The binder covers a largely hydrophobic and aromatic face of the target, the choline kinase N-terminal domain-containing protein from fabids, of which the chain used here may be a single domain. Most of this face is helical, with a short loop near the N-terminus completing it, and lysines are interspersed among its greasy side chains. All structures and binding effects described here are computed; none is measured.

Target sequence: MSRDYEYASYNPVAYDLANHFCEMVANYHSETPHVLDYSNYPGLEERQRFVRIYLSSAGYQPSDADVDELVDKSEKYTLANHLFWGLWGIISGYVNKIDFDYVEYARQRFQQYWLRKPALLGDKAKMAL

Starting binder, a 63-residue minibinder: MDEKMSEKSFKILLKKFESYFLTKDQSEAYSKILKRLAKINPKEAKSFLKELVNLFSSLKDSQ

A model of the two together, with the target as the first chain:
Amino acid sequence: MSRDYEYASYNPVAYDLANHFCEMVANYHSETPHVLDYSNYPGLEERQRFVRIYLSSAGYQPSDADVDELVDKSEKYTLANHLFWGLWGIISGYVNKIDFDYVEYARQRFQQYWLRKPALLGDKAKMAL
Amino acid sequence: MDEKMSEKSFKILLKKFESYFLTKDQSEAYSKILKRLAKINPKEAKSFLKELVNLFSSLKDSQ
Repeated sequence: MSRDYEYASYNPVAYDLANHFCEMVANYHSETPHVLDYSNYPGLEERQRFVRIYLSSAGYQPSDADVDELVDKSEKYTLANHLFWGLWGIISGYVNKIDFDYVEYARQRFQQYWLRKPALLGDKAKMAL
Repeated sequence: MDEKMSEKSFKILLKKFESYFLTKDQSEAYSKILKRLAKINPKEAKSFLKELVNLFSSLKDSQ
């Protein structure tokens, strides 16, 4: 497949999509706004639908393969998103003393990173060296 | 001496990280927060940056 040339710029988009999907597990208006509920993470069909709409709105006419590739890549980029916001939570916990529990938020993000890393980096798990 | 070598090592890793296919804004967000951590806990900042470099290397598929 010649995906590399067509999707050379997809990494930044995949990162933004990852951030969007991860944000869906938060409810900042709840009694515990720092708690993340990953049962609210969008399922595959919902993510495919969102990505198709996203690409179409940006002026592309994506094939099913284009959508699936970006969905898969966005899932891998959630690992980077977990690390960023986990670190953000640690730093914010040092400097902010408001009602939000930044350290617990960070711990949840790092927990998700370590939980999902083996499954999402399947190419690494298929090391045939 | 180790402190100077460790700081040079951190700068090299940070530059390698910034070479991945992210926008300038995305890369700068990471660099800012890593530099903040480095002021508080330099060993932890280097460890975290190593994890990020390894992760982004894996994400590029064909290294």

In the starting model, two binder helices carry most of the interface. Helix 2 lays Ala29, Tyr30, Ile33, Leu34, Leu37 and Ile40 along a target strip that includes Phe84, Leu87, Trp88, Ile91 and Tyr94. Helix 3 brings Phe48, Leu52, Leu55, Phe56 and Leu59 to a neighboring patch around the target's Tyr77, Leu79, Ala80, Leu83 and Phe110, and its Glu51 faces the target's Tyr113, Trp114 and Lys117. The starting binder is the first parent. Each variant is compared with the current parent and replaces it only if predicted to be better.

The first variant carries Q26D, near the start of helix 2. In the parent, the Gln26 side chain hydrogen-bonds to the backbone of the target's Pro12 and to Asp16, and also packs against Pro12 and Tyr15. With Q26D in place, the binder is predicted to underperform the parent by a wide margin. The new Asp26 keeps no steady contact with the target, and the neighboring contacts of binder Thr23 with Pro12 and Ser58 with Leu121 also disappear. A likely reason is charge: aspartate is shorter than glutamine and negative, which suits a site beside the target's own Asp16 poorly.

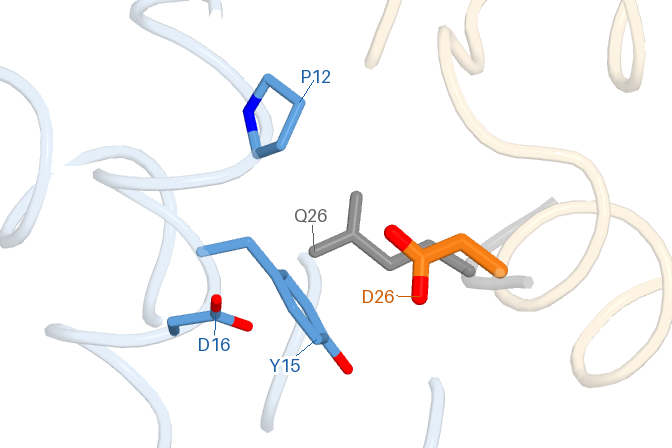
Close-up of Q26D, with the old side chain in gray, the new one in orange and the target's Pro12, Tyr15 and Asp16 in blue. In every panel, a dashed line is a polar contact in that particular model; a bond that most other predictions lack is treated as absent in the text.

The next variant carries E51Y, in the middle of helix 3. The parent's Glu51 forms a salt bridge with the target's Lys117, hydrogen-bonds to Tyr113 and packs against Tyr113 and Trp114. The E51Y substitution is predicted to reduce affinity for the target strongly. Yet Tyr51 is far from idle in the model: it packs on the target's Leu83, Tyr113 and Trp114 and hydrogen-bonds to Tyr113 and Lys117. What it cannot supply is the negative charge, so the lost salt bridge is the most plausible cause. More contacts at a position do not necessarily make up for losing the right one.

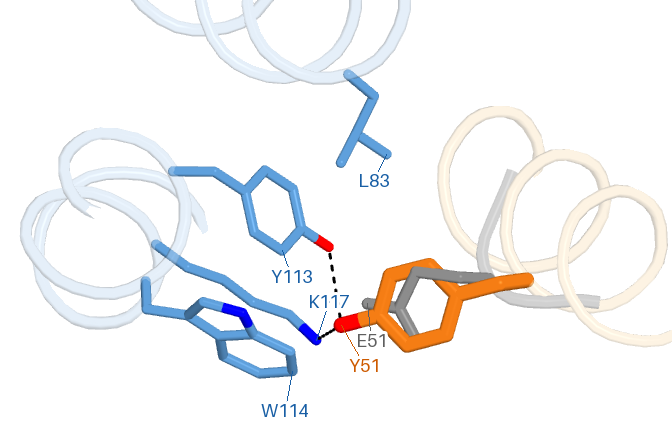
Close-up of E51Y beside the target's Leu83, Tyr113, Trp114 and Lys117.

L55W changes a helix 3 residue that, in the parent, packs against the target's Leu79 and Ala80. Our model suggests that L55W severely hinders recognition of the target. The predicted complex is too uncertain for the contacts of Trp55 to be read. Tryptophan is much larger than leucine, and a probable explanation is that this part of the interface has no room for the extra bulk.

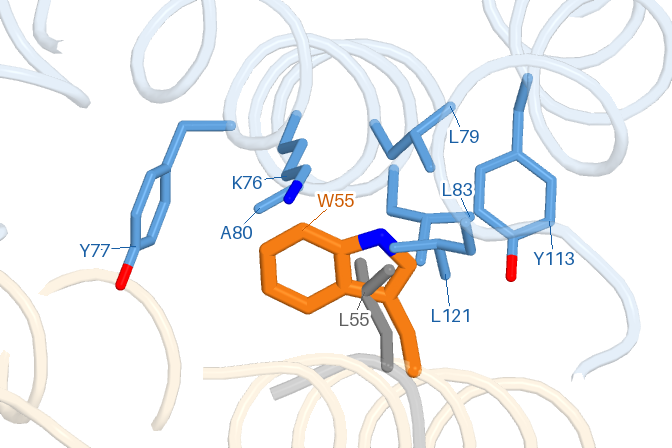
Close-up of L55W, with the target's Lys76, Tyr77, Leu79, Ala80, Leu83, Tyr113 and Leu121.

The A29M/E51F variant alters both helices. In the parent, Ala29 on helix 2 rests against the target's Phe84, while Glu51 makes the salt bridge to Lys117 and the contacts with Tyr113 and Trp114 described above. Quick pass on A29M/E51F: the pair seems to hurt predicted binding badly. The model does not settle on a reliable arrangement, so neither new side chain can be assigned contacts. Phenylalanine removes the charge that faces Lys117, which may account for part of the loss, but the larger side chain at position 29 could contribute too, and this variant cannot separate them.

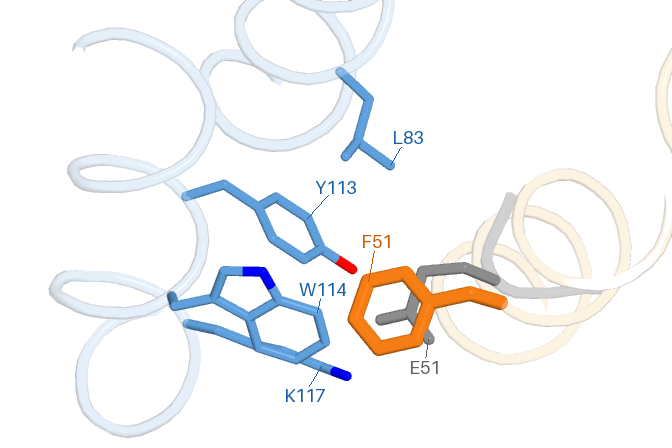
Close-up of E51F, laid onto the earlier design's pose, near the target's Leu83, Tyr113, Trp114 and Lys117.

F21Y/L52K pairs a loop position with one on helix 3. The parent's Phe21 makes only marginal contact with the target's Asn11 and Pro12; Leu52 packs against the target's Leu83. With F21Y/L52K in place, the binder is expected to fall far below the parent. Again, no dependable pose emerges from which to read new contacts. The more suspect change is the lysine, which would put a positive charge where a hydrophobic side chain had met a leucine, though the two substitutions are not tested apart.

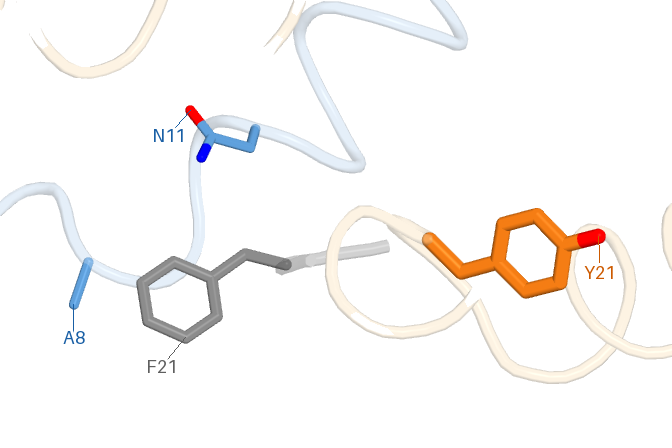
Close-up of F21Y, laid onto the earlier design's pose, near the target's Ala8 and Asn11.

A29H/I33K changes two helix 2 residues one turn apart. In the parent, Ala29 touches the target's Phe84, and Ile33 is buried among Phe84, Leu87, Trp88 and Ile91. The A29H/I33K substitution is predicted to reduce affinity for the target sharply. The modelled interface is no longer well defined, and contacts for His29 and Lys33 cannot be given. A charged lysine among four hydrophobic target residues is a reasonable suspect, but the histidine arrives with it and may share the blame.

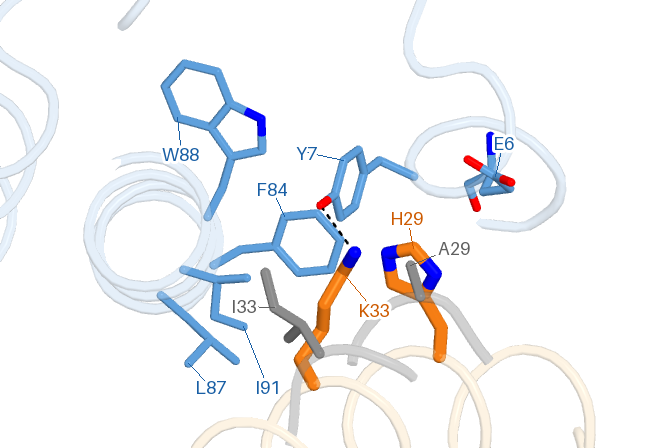
Close-up of I33K and A29H, with the target's Glu6, Tyr7, Phe84, Leu87, Trp88 and Ile91.

T23Y/S62M changes the loop before helix 2 and the far end of helix 3. Thr23 packs against the target's Pro12 in the parent, whereas Ser62 has no steady contact. Our model suggests that T23Y/S62M enhances recognition of the target, a plain gain, and this variant becomes the new parent. Tyr23 stays on Pro12, and Met62 now packs against the target's Lys76 and Leu121. Elsewhere, binder Leu22 gains contact with Ala8 while Phe56 loses Tyr77, keeping Ala80. The added hydrophobic reach of methionine probably helps, but since the two substitutions come together, the share of each is unknown.

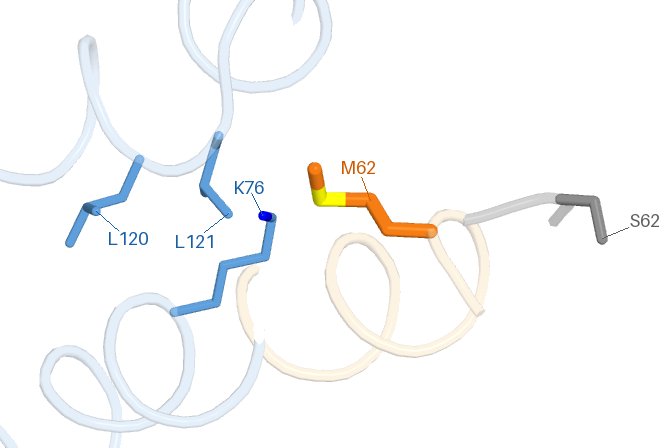
Close-up of S62M, with the old binder laid onto the new pose, near the target's Lys76, Leu120 and Leu121.

From this parent, L22P alters the loop residue that has just come into contact with the target's Ala8. Quick pass on L22P: it seems to hurt predicted binding heavily. The complex is not modelled with enough certainty to describe Pro22's surroundings. Proline restricts the backbone and lacks its amide hydrogen, so a disturbed loop, rather than a weaker side-chain contact, is the likelier explanation.

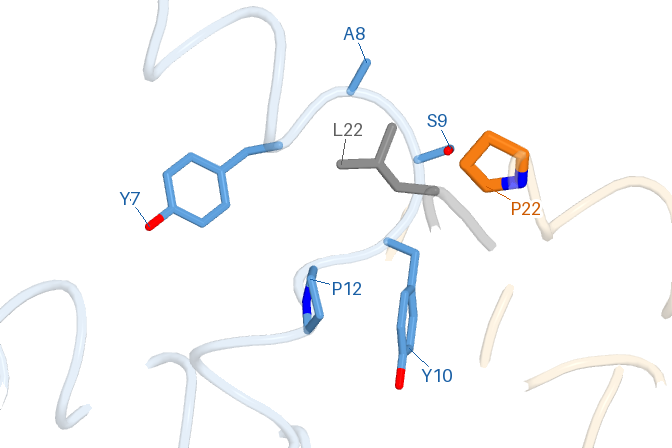
Close-up of L22P, with the target's Tyr7, Ala8, Ser9, Tyr10 and Pro12.

L22V/L52I makes two conservative hydrophobic exchanges. In the parent, Leu22 packs against the target's Ala8 and Leu52 against its Leu83. With L22V/L52I in place, the binder is predicted to do far worse than the parent. Val22 still packs on Ala8, but Ile52 only grazes Leu83. Contacts also vanish on helix 2: Gln26 with Pro12, Ala29 with Phe84, and Tyr30 with Tyr15. The poorer contact of Ile52 hints that side-chain shape matters there, not just hydrophobicity, although the variant does not isolate it.

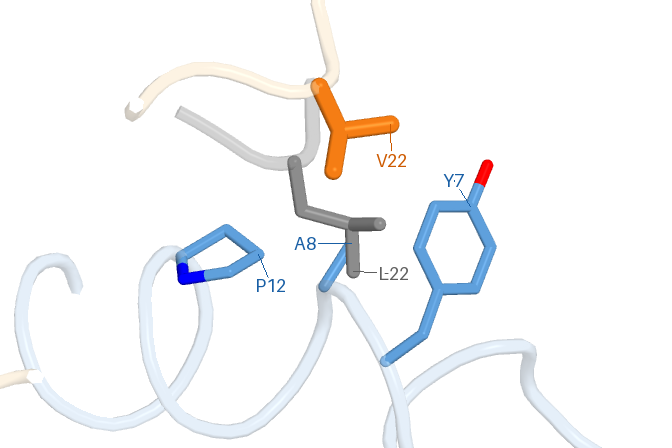
Close-up of L22V, with the target's Tyr7, Ala8 and Pro12.

E51D/F56L touches two helix 3 positions. In the parent, Glu51 holds its salt bridge to the target's Lys117 and its contacts with Tyr113 and Trp114, while Phe56 packs against Ala80. The E51D/F56L substitution is predicted to reduce affinity for the target by a large amount. The prediction offers no trustworthy pose. Aspartate preserves the charge but is shorter than glutamate, and leucine gives up the aromatic ring of phenylalanine; either could weaken the fit, and the pair leaves the question open.

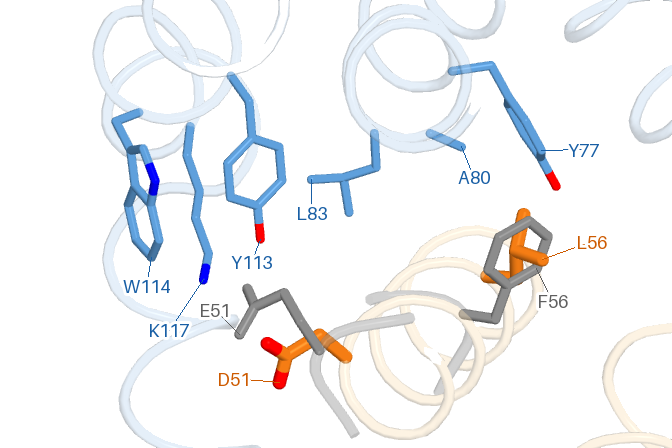
Close-up of E51D and F56L, with the target's Tyr77, Ala80, Leu83, Tyr113, Trp114 and Lys117.

F56A tests position 56 alone, removing most of the side chain that packs against the target's Ala80. Our model suggests that F56A greatly hinders recognition of the target. Ala56 has no steady contact, and binder Leu22 also loses its hold on the target's Ala8. The simplest inference is that alanine is too small to fill the space left by the ring.

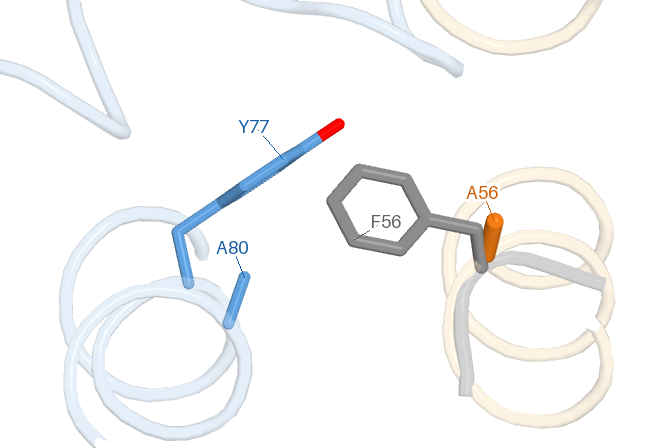
Close-up of F56A, with the target's Tyr77 and Ala80.

F56Y addresses the same residue, whose ring lies against the target's Ala80 in the parent, and adds only a hydroxyl group. Quick pass on F56Y: it seems neutral for predicted binding, and the parent is retained. Tyr56 packs on both Tyr77 and Ala80, but Leu22 loses Ala8 and Gln26 loses Pro12. Keeping the aromatic ring appears to preserve what this position needs.

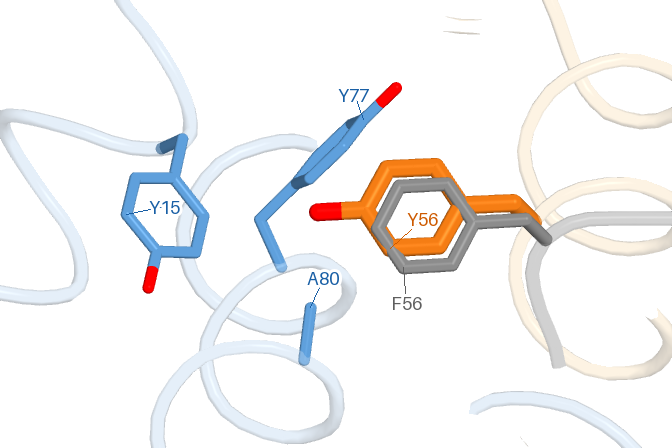
Close-up of F56Y, with the target's Tyr15, Tyr77 and Ala80.

E51H returns to the glutamate that bridges to the target's Lys117, hydrogen-bonds to Tyr113 and packs on Tyr113 and Trp114. With E51H in place, the binder is predicted to underperform the parent by a wide margin. No firm contacts can be listed for His51. Histidine can be polar and aromatic but carries no negative charge, so the loss again fits a need for an acidic partner to Lys117.

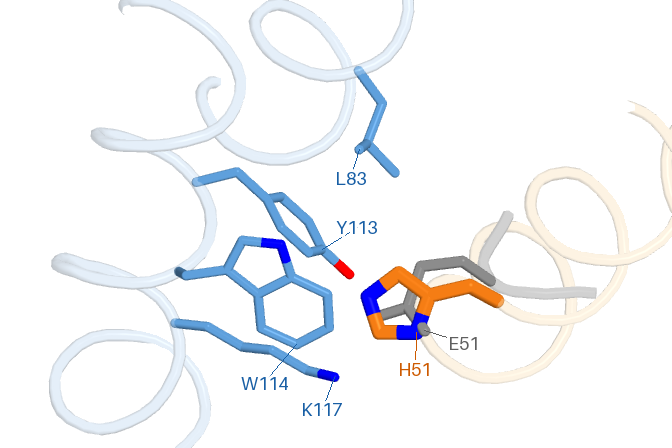
Close-up of E51H, laid onto the earlier design's pose, near the target's Leu83, Tyr113, Trp114 and Lys117.

I33M exchanges one hydrophobic residue for another in the center of helix 2, where Ile33 packs against the target's Phe84, Leu87, Trp88 and Ile91. The I33M substitution is predicted to enhance affinity for the target by a large margin, and the variant becomes the parent. Met33 packs on the same four residues. At the other end of the interface, the backbone of binder Tyr20 gains hydrogen bonds to the backbones of Ser9 and Tyr10, and Phe21 reaches Tyr10, while Tyr23 and Gln26 leave Pro12 and Tyr30 leaves Tyr15. Methionine's flexible, unbranched chain may suit the aromatic surroundings better, but the contact list alone does not explain so large a gain.

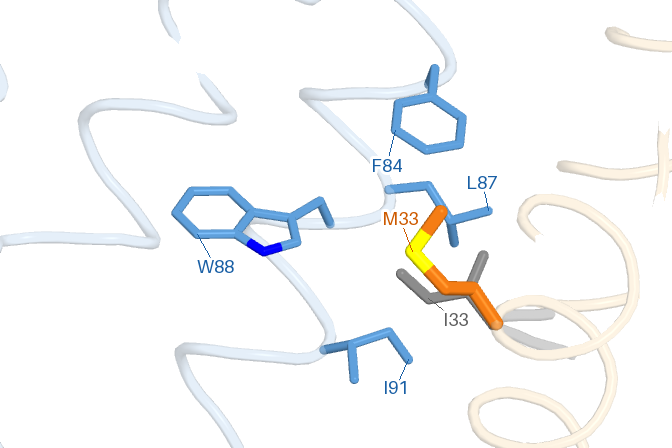
Close-up of I33M, with the target's Phe84, Leu87, Trp88 and Ile91.

L34F enlarges the neighboring helix 2 residue, which packs against the target's Leu87 in the parent. Our model suggests that L34F strongly hinders recognition of the target. Phe34 still packs on Leu87, and the backbone of binder Phe56 gains a hydrogen bond to Ser9, but Phe48 loses its contact with Leu83. The bulkier ring probably fits less well and disturbs the packing around it.

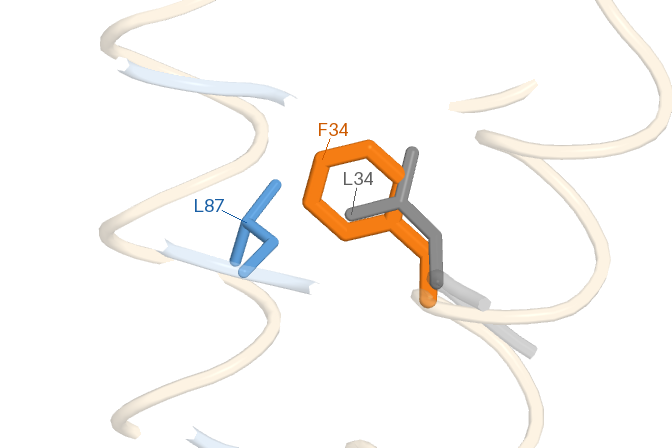
Close-up of L34F, with the target's Leu87.

L34V goes the other way, shortening the side chain that rests on the target's Leu87. Quick pass on L34V: it seems binding-neutral in the prediction, so the parent stands. Val34 has only a faint contact with Leu87. Evidently the model tolerates a smaller hydrophobic residue here, and close packing on Leu87 seems to contribute little.

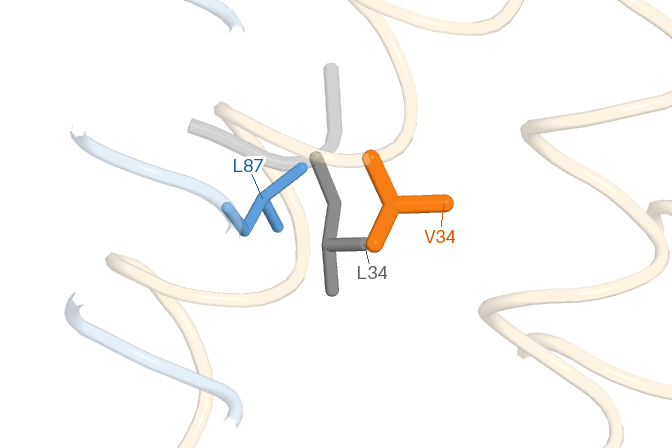
Close-up of L34V, with the target's Leu87.

The best design overall is therefore the I33M variant, which carries T23Y, I33M and S62M relative to the starting binder and is predicted to bind far better than it.

Final binder: MDEKMSEKSFKILLKKFESYFLYKDQSEAYSKMLKRLAKINPKEAKSFLKELVNLFSSLKDMQ

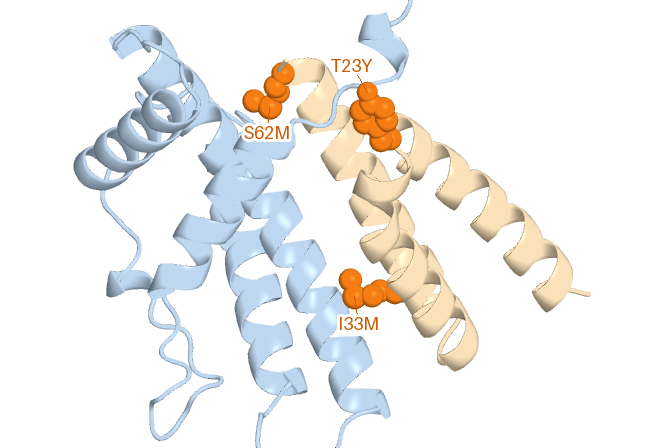
The whole final complex, with the target in pale blue, the binder in pale orange and the side chains that differ from the start as orange spheres.

Taken together, the predictions favor a binder that presents two hydrophobic helices to this target and places one acidic residue precisely. Position 33 is central: it calls for a hydrophobic side chain among Phe84, Leu87, Trp88 and Ile91, with methionine favored over isoleucine, and the one variant with a lysine there fares badly, albeit alongside a second change. Position 51 favors glutamate, opposite Lys117 and beside Tyr113 and Trp114. Tyrosine and histidine each fail there alone; phenylalanine and aspartate fail only in combinations, so the verdict on them is less certain.

Position 56 wants an aromatic ring against Ala80, with phenylalanine and tyrosine about equal and alanine far too small. Position 55 favors leucine over tryptophan, and position 34 accepts leucine or valine but not phenylalanine. At position 26 a neutral glutamine is preferred to an aspartate near Asp16, even though glutamine's own contacts shift between models. Leucine at position 52 looks worth keeping, on the weaker evidence of paired changes, and proline is best avoided at position 22. Methionine at position 62 offers added contact with Lys76 and Leu121, but its benefit cannot be separated from that of Tyr23, which has no listed contact in the final model. In general, the predictions disfavor oversized side chains in the packed helices and any change that strips the negative charge facing Lys117.